# Fitting an antibody to a YbaY family lipoprotein

Picture a tryptophan on a loop, with arginines on either side: a broad aromatic surface amid positive charge. It belongs to our target, a YbaY family lipoprotein from Bradyrhizobium, and our binder is an antibody Fv. Every structure and binding effect here is computed, and none is measured.

The target: MEITGTLRVTDRGEVGALRGIVRLEDVTLADARSRVIATGPIVLQQGEDEGRFSISIPDDIERRAQYILSARLEGEHLQTGRACVFGTVVAYPWQPHDPPQDHLIVARRWTRQSN

The starting binder: VH: QVQLQQSGAELVKPGASVKLSCKASGYTLTDAIMYWVKQRPGQGLEWIGEIFFEFADTNFNEKFKSKATLTVDKSSSTAYMQLSSLTSEDSAVYYCTRLHPKMYWGQGTLVTVSA VL: DIQMTQSPASLSVSVGETVTITCRASENIINLVAWYQQKQGKSPQLLVYASSRLKDGVPSRFSGSGSGTQYSLKINSLQSEDFGSYYCQHMFTLPYTFGGGTKLEIK

In silico complex, binder last:
Amino acid sequence: MEITGTLRVTDRGEVGALRGIVRLEDVTLADARSRVIATGPIVLQQGEDEGRFSISIPDDIERRAQYILSARLEGEHLQTGRACVFGTVVAYPWQPHDPPQDHLIVARRWTRQSN
Amino acid sequence: QVQLQQSGAELVKPGASVKLSCKASGYTLTDAIMYWVKQRPGQGLEWIGEIFFEFADTNFNEKFKSKATLTVDKSSSTAYMQLSSLTSEDSAVYYCTRLHPKMYWGQGTLVTVSA
Amino acid sequence: DIQMTQSPASLSVSVGETVTITCRASENIINLVAWYQQKQGKSPQLLVYASSRLKDGVPSRFSGSGSGTQYSLKINSLQSEDFGSYYCQHMFTLPYTFGGGTKLEIK
């Protein structure tokens, strides 16, 4: 079973290629850490604001749980070479009944301009 | 249940400052993001700014950049907003909202600025 | 900043009618729209996210739609508990601005 979609990055700035992962997380327990169910790689080349992702999920996924899609990516500032971290900033809830395709998630820079 | 518990109502004089708190129940999330919203009586909603718990980085609506200061205490899972140089225009209910992993709203804190 | 122009500002309707509230964004926001209901004296509550996805527990008579710059919240077969104020918000680029709101009154 596959979840597919697009990760878009806003506020890219002068950062090179971005590499990271997209996660499906179980967030049912509000007072506990989320549990990562599955991941998929994501790469945005320099100058690309979008990348495609695919996540393989278990066929026996718990249907009563609450899930989100999330992402974390890293790249380097073109001028300084310092690490920059990007990630999703709002919840992207996912349900087992959702269409498997055409999910859109948006990531923004988490780190202020690292020096 | 996750709850955002906001500090109690404030009655303050013009020119003073006030510091509002928003405590999240449960554990501290490294990727948690808290944002704040202003609502004047009988008016709509205005987005003030946000803070990332992991990095303590902030982003603001330009309108509020010189009015509000955001901080976090990760050990207590508490976000703070300080409003400075208060005027009658700052009289409002202020909400905190956690976006990630799931969205929750605090109950609001009423701030009244009166001579 | 991206402006969200919400209409109508207020609406008076009878139970059982269908209501449509619209938001126009000043630029493409790629379906990153949330809709909220606010009852008097309460915090806003999320109804719809990502333009058309219903939050768990929200009645199916609520639906969201739209793309690009035009978005709508529709309430079919309005119930008495649906009165209150409604807001859209975009979640694309900072700042995350809200529409001006719609006060829904029951005749």

Binder residues carry HC or LC, for heavy or light chain; unprefixed residues, like that tryptophan, Trp110, are the target's. Numbering runs sequentially along each chain. Each step mutates the best design so far, which we call the parent sequence.

## HC Ile33Phe, HC Pro101His and LC Arg53His

Introduced together, HC Ile33Phe, HC Pro101His and LC Arg53His are a predicted improvement for binding. HC Phe33 reaches beyond Val89 to Arg108 and Trp110, while HC 101 moves from Val27 to Ile68. LC 53 trades a salt bridge with Asp98 and a hydrogen bond with His103 for contact with Pro93. We cannot apportion credit, and all three go forward.

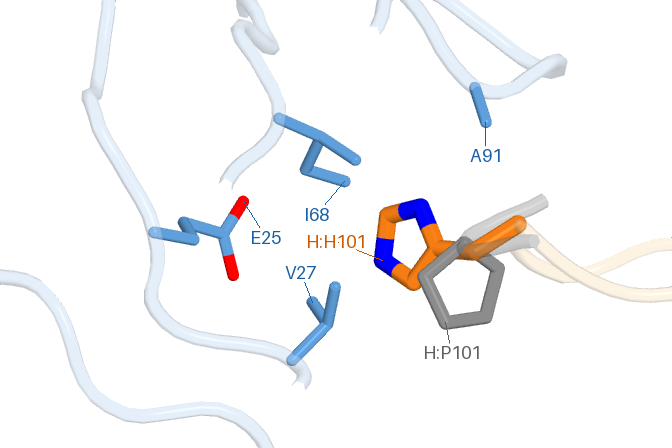
HC Pro101His near Val27, Ile68 and Ala91, with the old side chain gray, the new one orange and target residues blue. Each close-up shows one of several predicted models, with close polar atoms joined by dashes; the discussion ignores those that don't recur across predictions.

## HC His101Phe

We examine binding for HC His101Phe, and the computed result is a loss relative to the parent sequence. This CDR-H3 residue leaves Ile68 for Val27 and Ala91. Those neighbors should suit phenylalanine, so perhaps histidine's polar nitrogens matter.

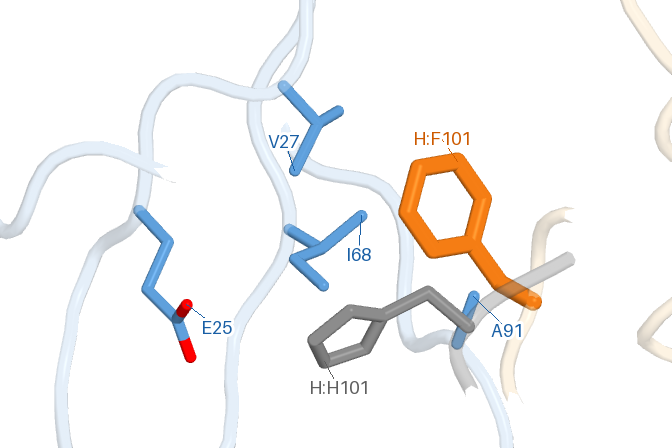
HC His101Phe beside Glu25, Val27, Ile68 and Ala91.

## LC Leu32Arg and LC Thr93Ile

Engineered into the parent sequence, LC Leu32Arg and LC Thr93Ile greatly loosen predicted binding. The leucine rests against target Tyr92 and the threonine grazes Thr10, but the variant cannot be placed reliably. Charge in the leucine's hydrophobic surroundings is one possible cause.

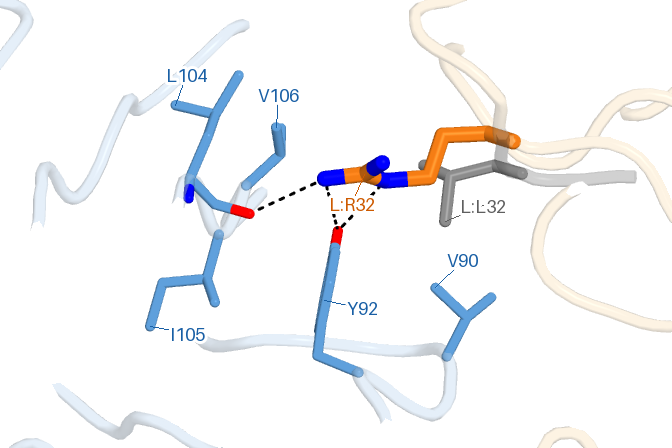
LC Leu32Arg near Val90, Tyr92, Leu104 and Val106.

## LC Leu32Phe

The modelled interface after LC Leu32Phe is plausibly far less stable. The ring keeps target Tyr92 and adds Val106, so the contacts alone don't explain it. This CDR-L1 position may lack room for a rigid ring.

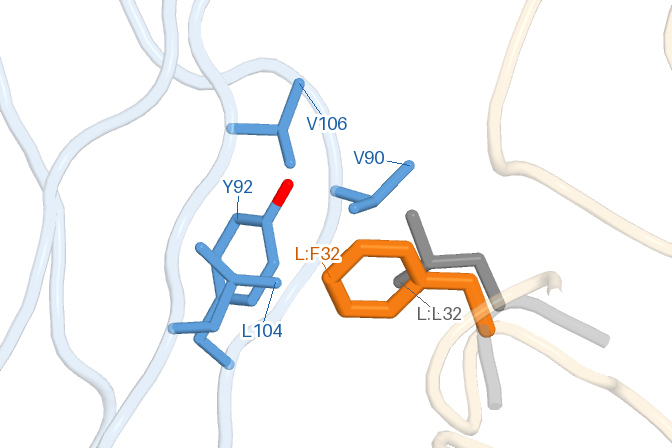
LC Leu32Phe among Val90, Tyr92, Leu104 and Val106.

## HC Glu50Tyr and HC Asp57Ile

When HC Glu50Tyr and HC Asp57Ile are introduced, the predicted complex is much weaker. In the parent sequence, the glutamate pairs with Arg108 and the aspartate hydrogen-bonds to Arg112's backbone. Without them, no dependable pose emerges, plausibly because this basic stretch needs acidic partners.

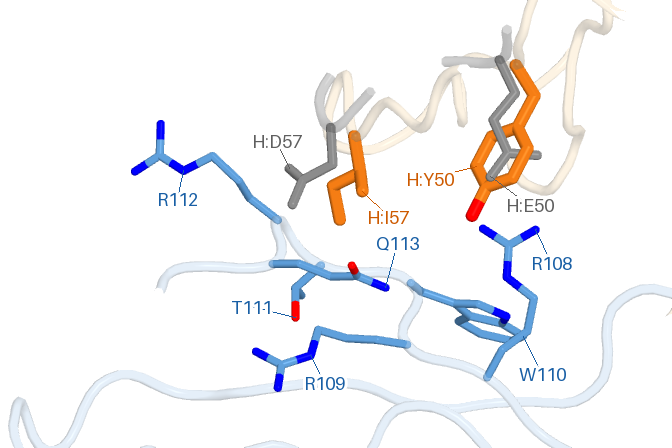
HC Glu50Tyr and HC Asp57Ile, laid onto the earlier pose, beside Arg108 through Gln113.

## LC Tyr96Phe

Within the binder, LC Tyr96Phe decreases computed affinity for the target. Removing the hydroxyl removes a hydrogen bond to Arg108, and the remaining ring only brushes that arginine and Val89. The lost bond is the likely cost.

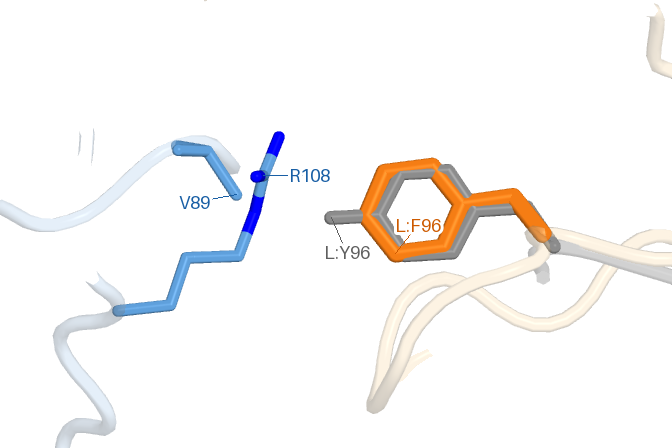
LC Tyr96Phe next to Val89 and Arg108.

## HC Phe55Trp, HC Asp57Gly and HC Asn59Trp

Introduced into this binder, HC Phe55Trp, HC Asp57Gly and HC Asn59Trp are a major predicted setback. Both new CDR-H2 tryptophans reach Trp110, but the glycine gives up Thr111 and the hydrogen bond to Arg112's backbone. Either that loss or crowding could be responsible.

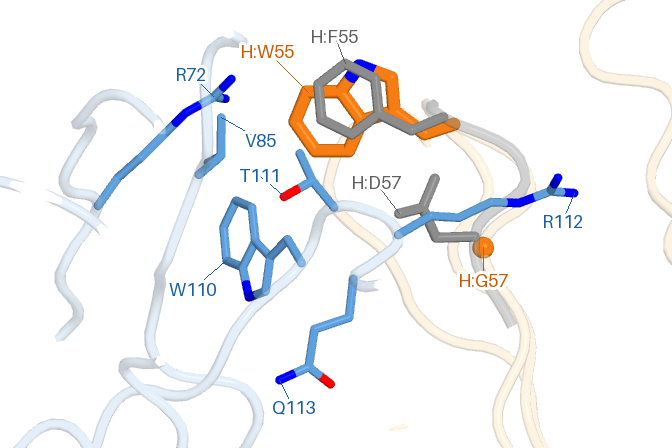
HC Phe55Trp and HC Asp57Gly near Val85, Trp110, Thr111 and Arg112.

## LC His53Ile

For LC His53Ile, the binding prediction is a loss against the parent sequence. Both side chains touch Pro93, but LC Ala50 now loses that proline, and HC Tyr104 its hydrogen bond to Ala30's backbone. A flat ring may seat better here than a branched chain.

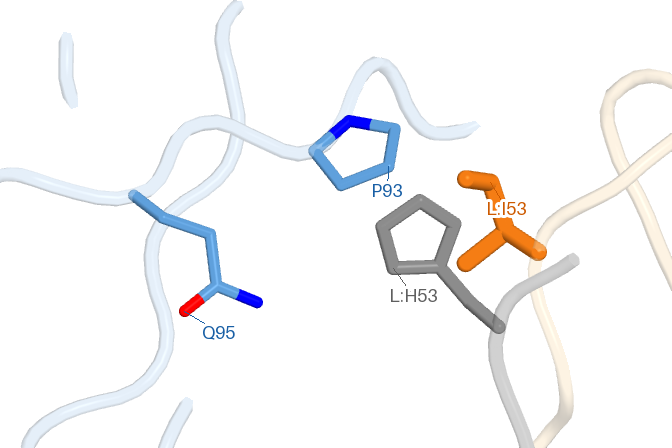
LC His53Ile beside Pro93 and Gln95.

## HC His101Leu

Engineered into the parent sequence, HC His101Leu loosens modelled binding. Leucine touches Val27 where histidine touches Ile68. As with phenylalanine, a purely hydrophobic replacement seems insufficient.

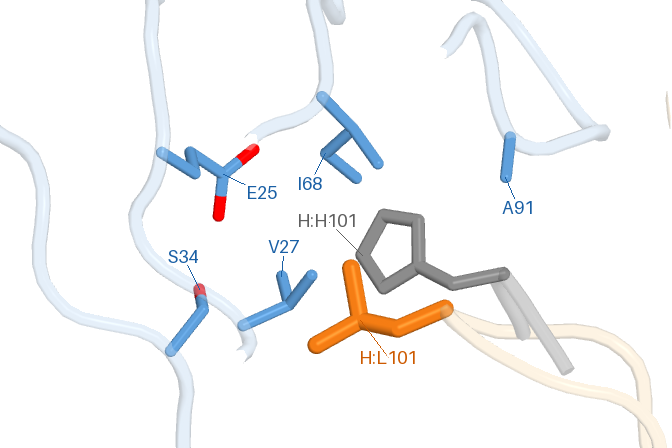
HC His101Leu near Glu25, Val27, Ile68 and Ala91.

## HC His101Phe, LC Met91Asn and LC Thr93Lys

The computed interface after HC His101Phe, LC Met91Asn and LC Thr93Lys is plausibly much less stable. The phenylalanine spans Val27, Ile68 and Ala91, asparagine replaces methionine against Val90, and lysine finds no lasting partner. The drop exceeds that for phenylalanine alone, implicating the LC pair; an amide is a poor match for valine.

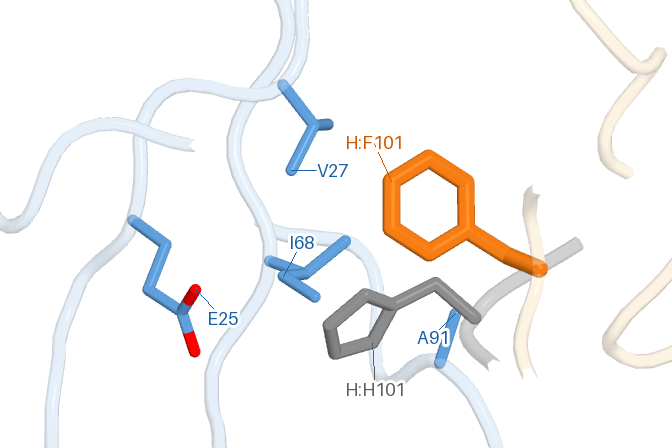
HC His101Phe with Val27, Ile68 and Ala91.

## HC His101Tyr

When HC His101Tyr is introduced, the predicted complex is about as tight as before. Tyrosine keeps Ile68 and adds Val27 and Ala91, while HC Lys102 gains a hydrogen bond to Thr28's backbone. Taken together, these substitutions suggest a preference for a ring with a polar group. Histidine stays.

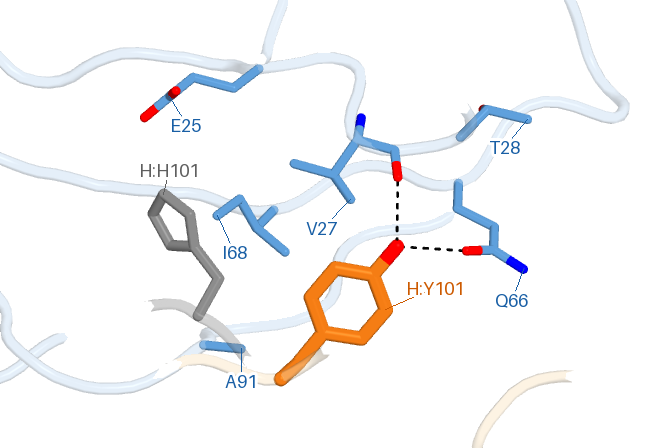
HC His101Tyr near Val27, Thr28, Ile68 and Ala91.

## HC Asp31Glu

Within the binder, HC Asp31Glu increases predicted affinity. This CDR-H1 acid keeps its salt bridge to Arg72 and its contact with Trp110, and now pairs with Arg23 too. The extra methylene probably supplies the reach, and we carry it forward.

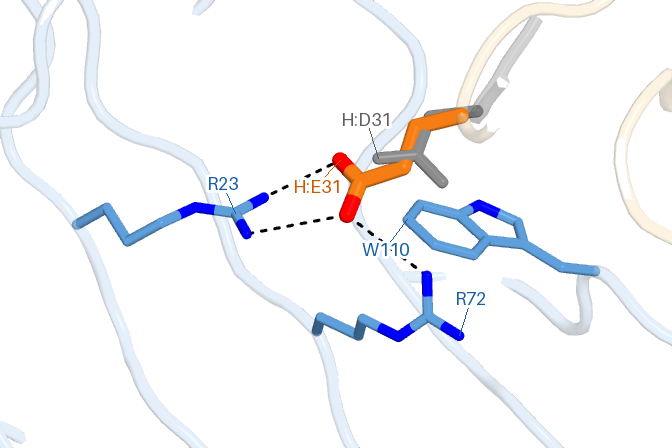
HC Asp31Glu with Arg23, Arg72 and Trp110.

## LC Met91Tyr

Introduced into this binder, LC Met91Tyr is a large setback for computed binding. Tyrosine still meets Val90, but LC Ala50 loses Pro93. The contacts say little more; flexible methionine may fit a space that a bulky ring distorts.

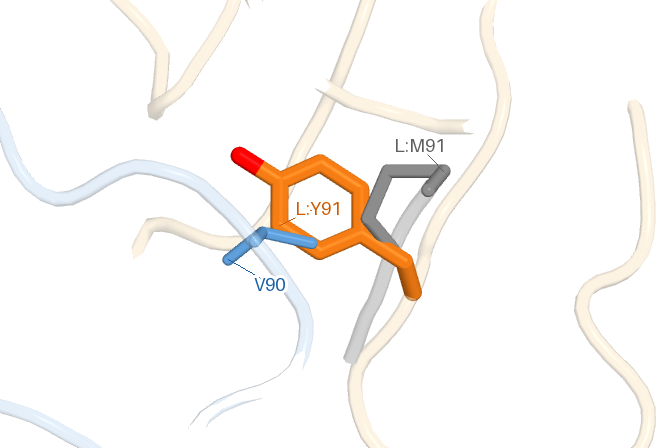
LC Met91Tyr against Val90.

## LC Phe92Tyr

We examine LC Phe92Tyr, and the predicted result is a gain in binding over the parent sequence. This CDR-L3 ring keeps Thr10, picks up Val106 and hydrogen-bonds to Arg8. The added hydroxyl plausibly explains the gain, and the mutation stays.

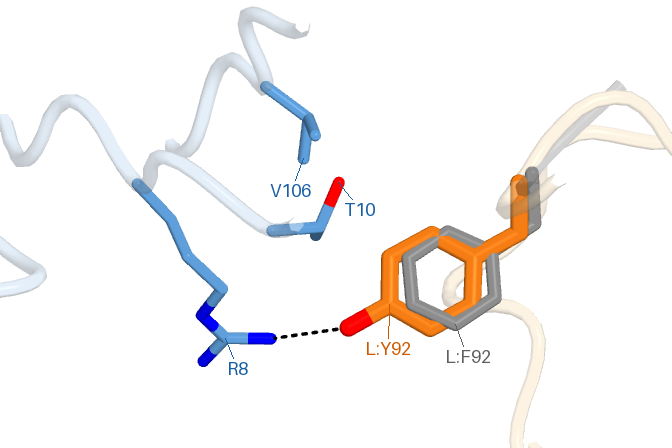
LC Phe92Tyr with Arg8, Thr10 and Val106.

## HC Leu99Val

Engineered into the parent sequence, HC Leu99Val roughly preserves modelled binding. Leucine lies against Val89 and Val90, whereas the shorter valine only skims Val89. That packing appears to have some slack, and we keep leucine.

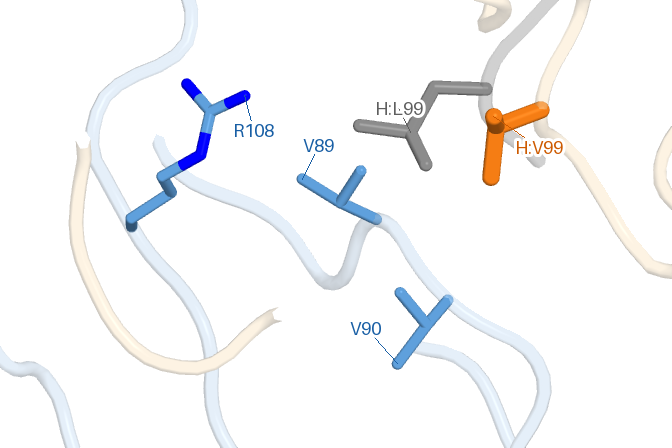
HC Leu99Val near Val89, Val90 and Arg108.

## HC Phe55Gly and LC Ile30Tyr

The predicted interface after HC Phe55Gly and LC Ile30Tyr is plausibly more stable. Glycine surrenders Val85, Trp110 and Thr111, and HC Glu54 loses its salt bridge to Arg72. Meanwhile, LC Tyr30 keeps Leu104 and adds Arg8, whose flat guanidinium suits an aromatic neighbor. Either mutation could drive the gain, and both go forward.

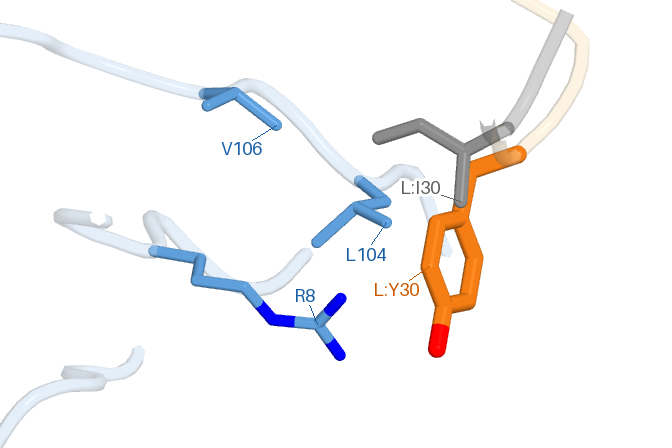
LC Ile30Tyr with Arg8, Leu104 and Val106.

## HC Glu50Tyr

When HC Glu50Tyr is introduced alone, the computed complex is far weaker. The Arg108 salt bridge disappears, tyrosine settles against Val89, and the binder shifts, shedding CDR-H3 contacts with Val27, Val89 and Ala91. New hydrogen bonds elsewhere don't compensate, suggesting that the salt bridge anchors the pose.

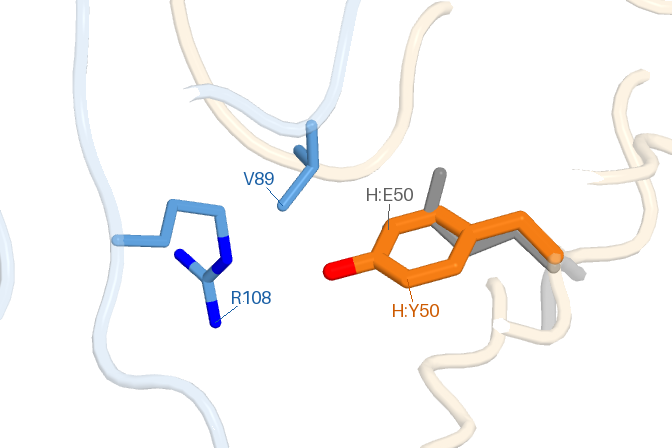
HC Glu50Tyr near Val89 and Arg108, with the old binder laid onto the new pose.

## HC Phe52Met and LC Tyr96Ser

Within the binder, HC Phe52Met and LC Tyr96Ser sharply decrease predicted affinity. Methionine keeps Trp110 and adds Arg72, and serine still hydrogen-bonds to Arg108. Yet the pose moves, and HC Glu31 loses Trp110. One or both rings may brace the interface.

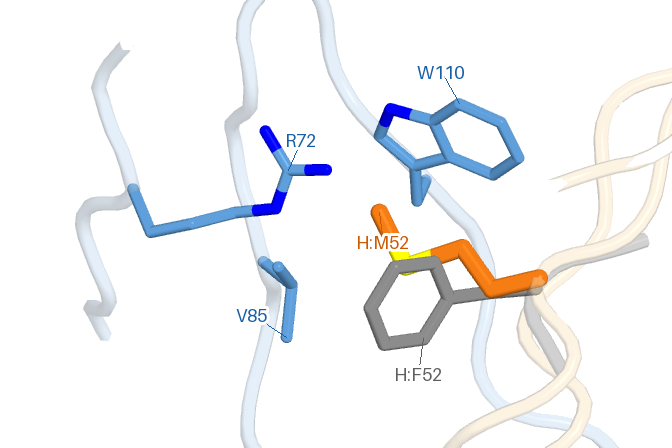
HC Phe52Met near Arg72, Val85 and Trp110, with the old binder laid onto the new pose.

## What this target asks of a binder

The best design overall carries HC Asp31Glu, HC Ile33Phe, HC Phe55Gly, HC Pro101His, LC Ile30Tyr, LC Arg53His and LC Phe92Tyr. It is predicted to bind far better than the start, with a confidently modelled interface.

Its sequence: VH: QVQLQQSGAELVKPGASVKLSCKASGYTLTEAFMYWVKQRPGQGLEWIGEIFFEGADTNFNEKFKSKATLTVDKSSSTAYMQLSSLTSEDSAVYYCTRLHHKMYWGQGTLVTVSA VL: DIQMTQSPASLSVSVGETVTITCRASENIYNLVAWYQQKQGKSPQLLVYASSHLKDGVPSRFSGSGSGTQYSLKINSLQSEDFGSYYCQHMYTLPYTFGGGTKLEIK

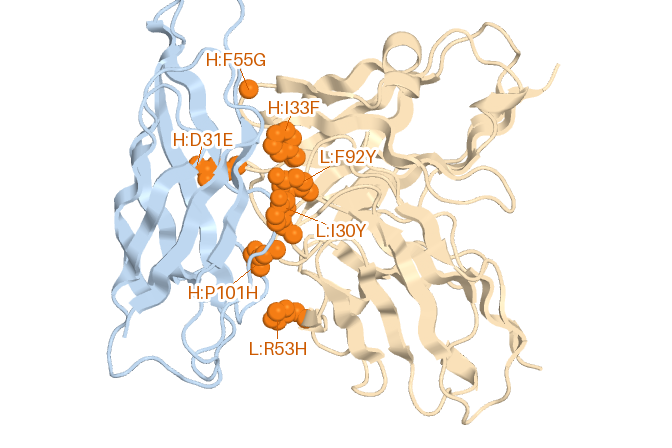
The final complex, with the target pale blue, the binder pale orange and side chains that differ from the start as orange spheres.

The predictions favor meeting this target's arginines with acids and tyrosines: HC Glu50 and LC Tyr96 for Arg108, HC Glu31 for Arg72, and LC Tyr92 for Arg8. HC Asp57 at Arg112 and LC Tyr30 at Arg8 fit the pattern, although neither position is tested alone. The same caution applies to HC Phe33 and HC Phe52, the rings against Trp110.

Along Val90 to Pro93, the predictions favor methionine at LC 91, leucine at LC 32 and histidine at LC 53. HC 101 takes histidine or tyrosine, HC 99 tolerates leucine or valine, and HC 55 can do without a side chain.

They argue against aromatic bulk at LC 32 or LC 91, purely hydrophobic replacements for HC His101, and removing the polar partners of Arg108. An added contact, on its own, is no promise of better predicted binding.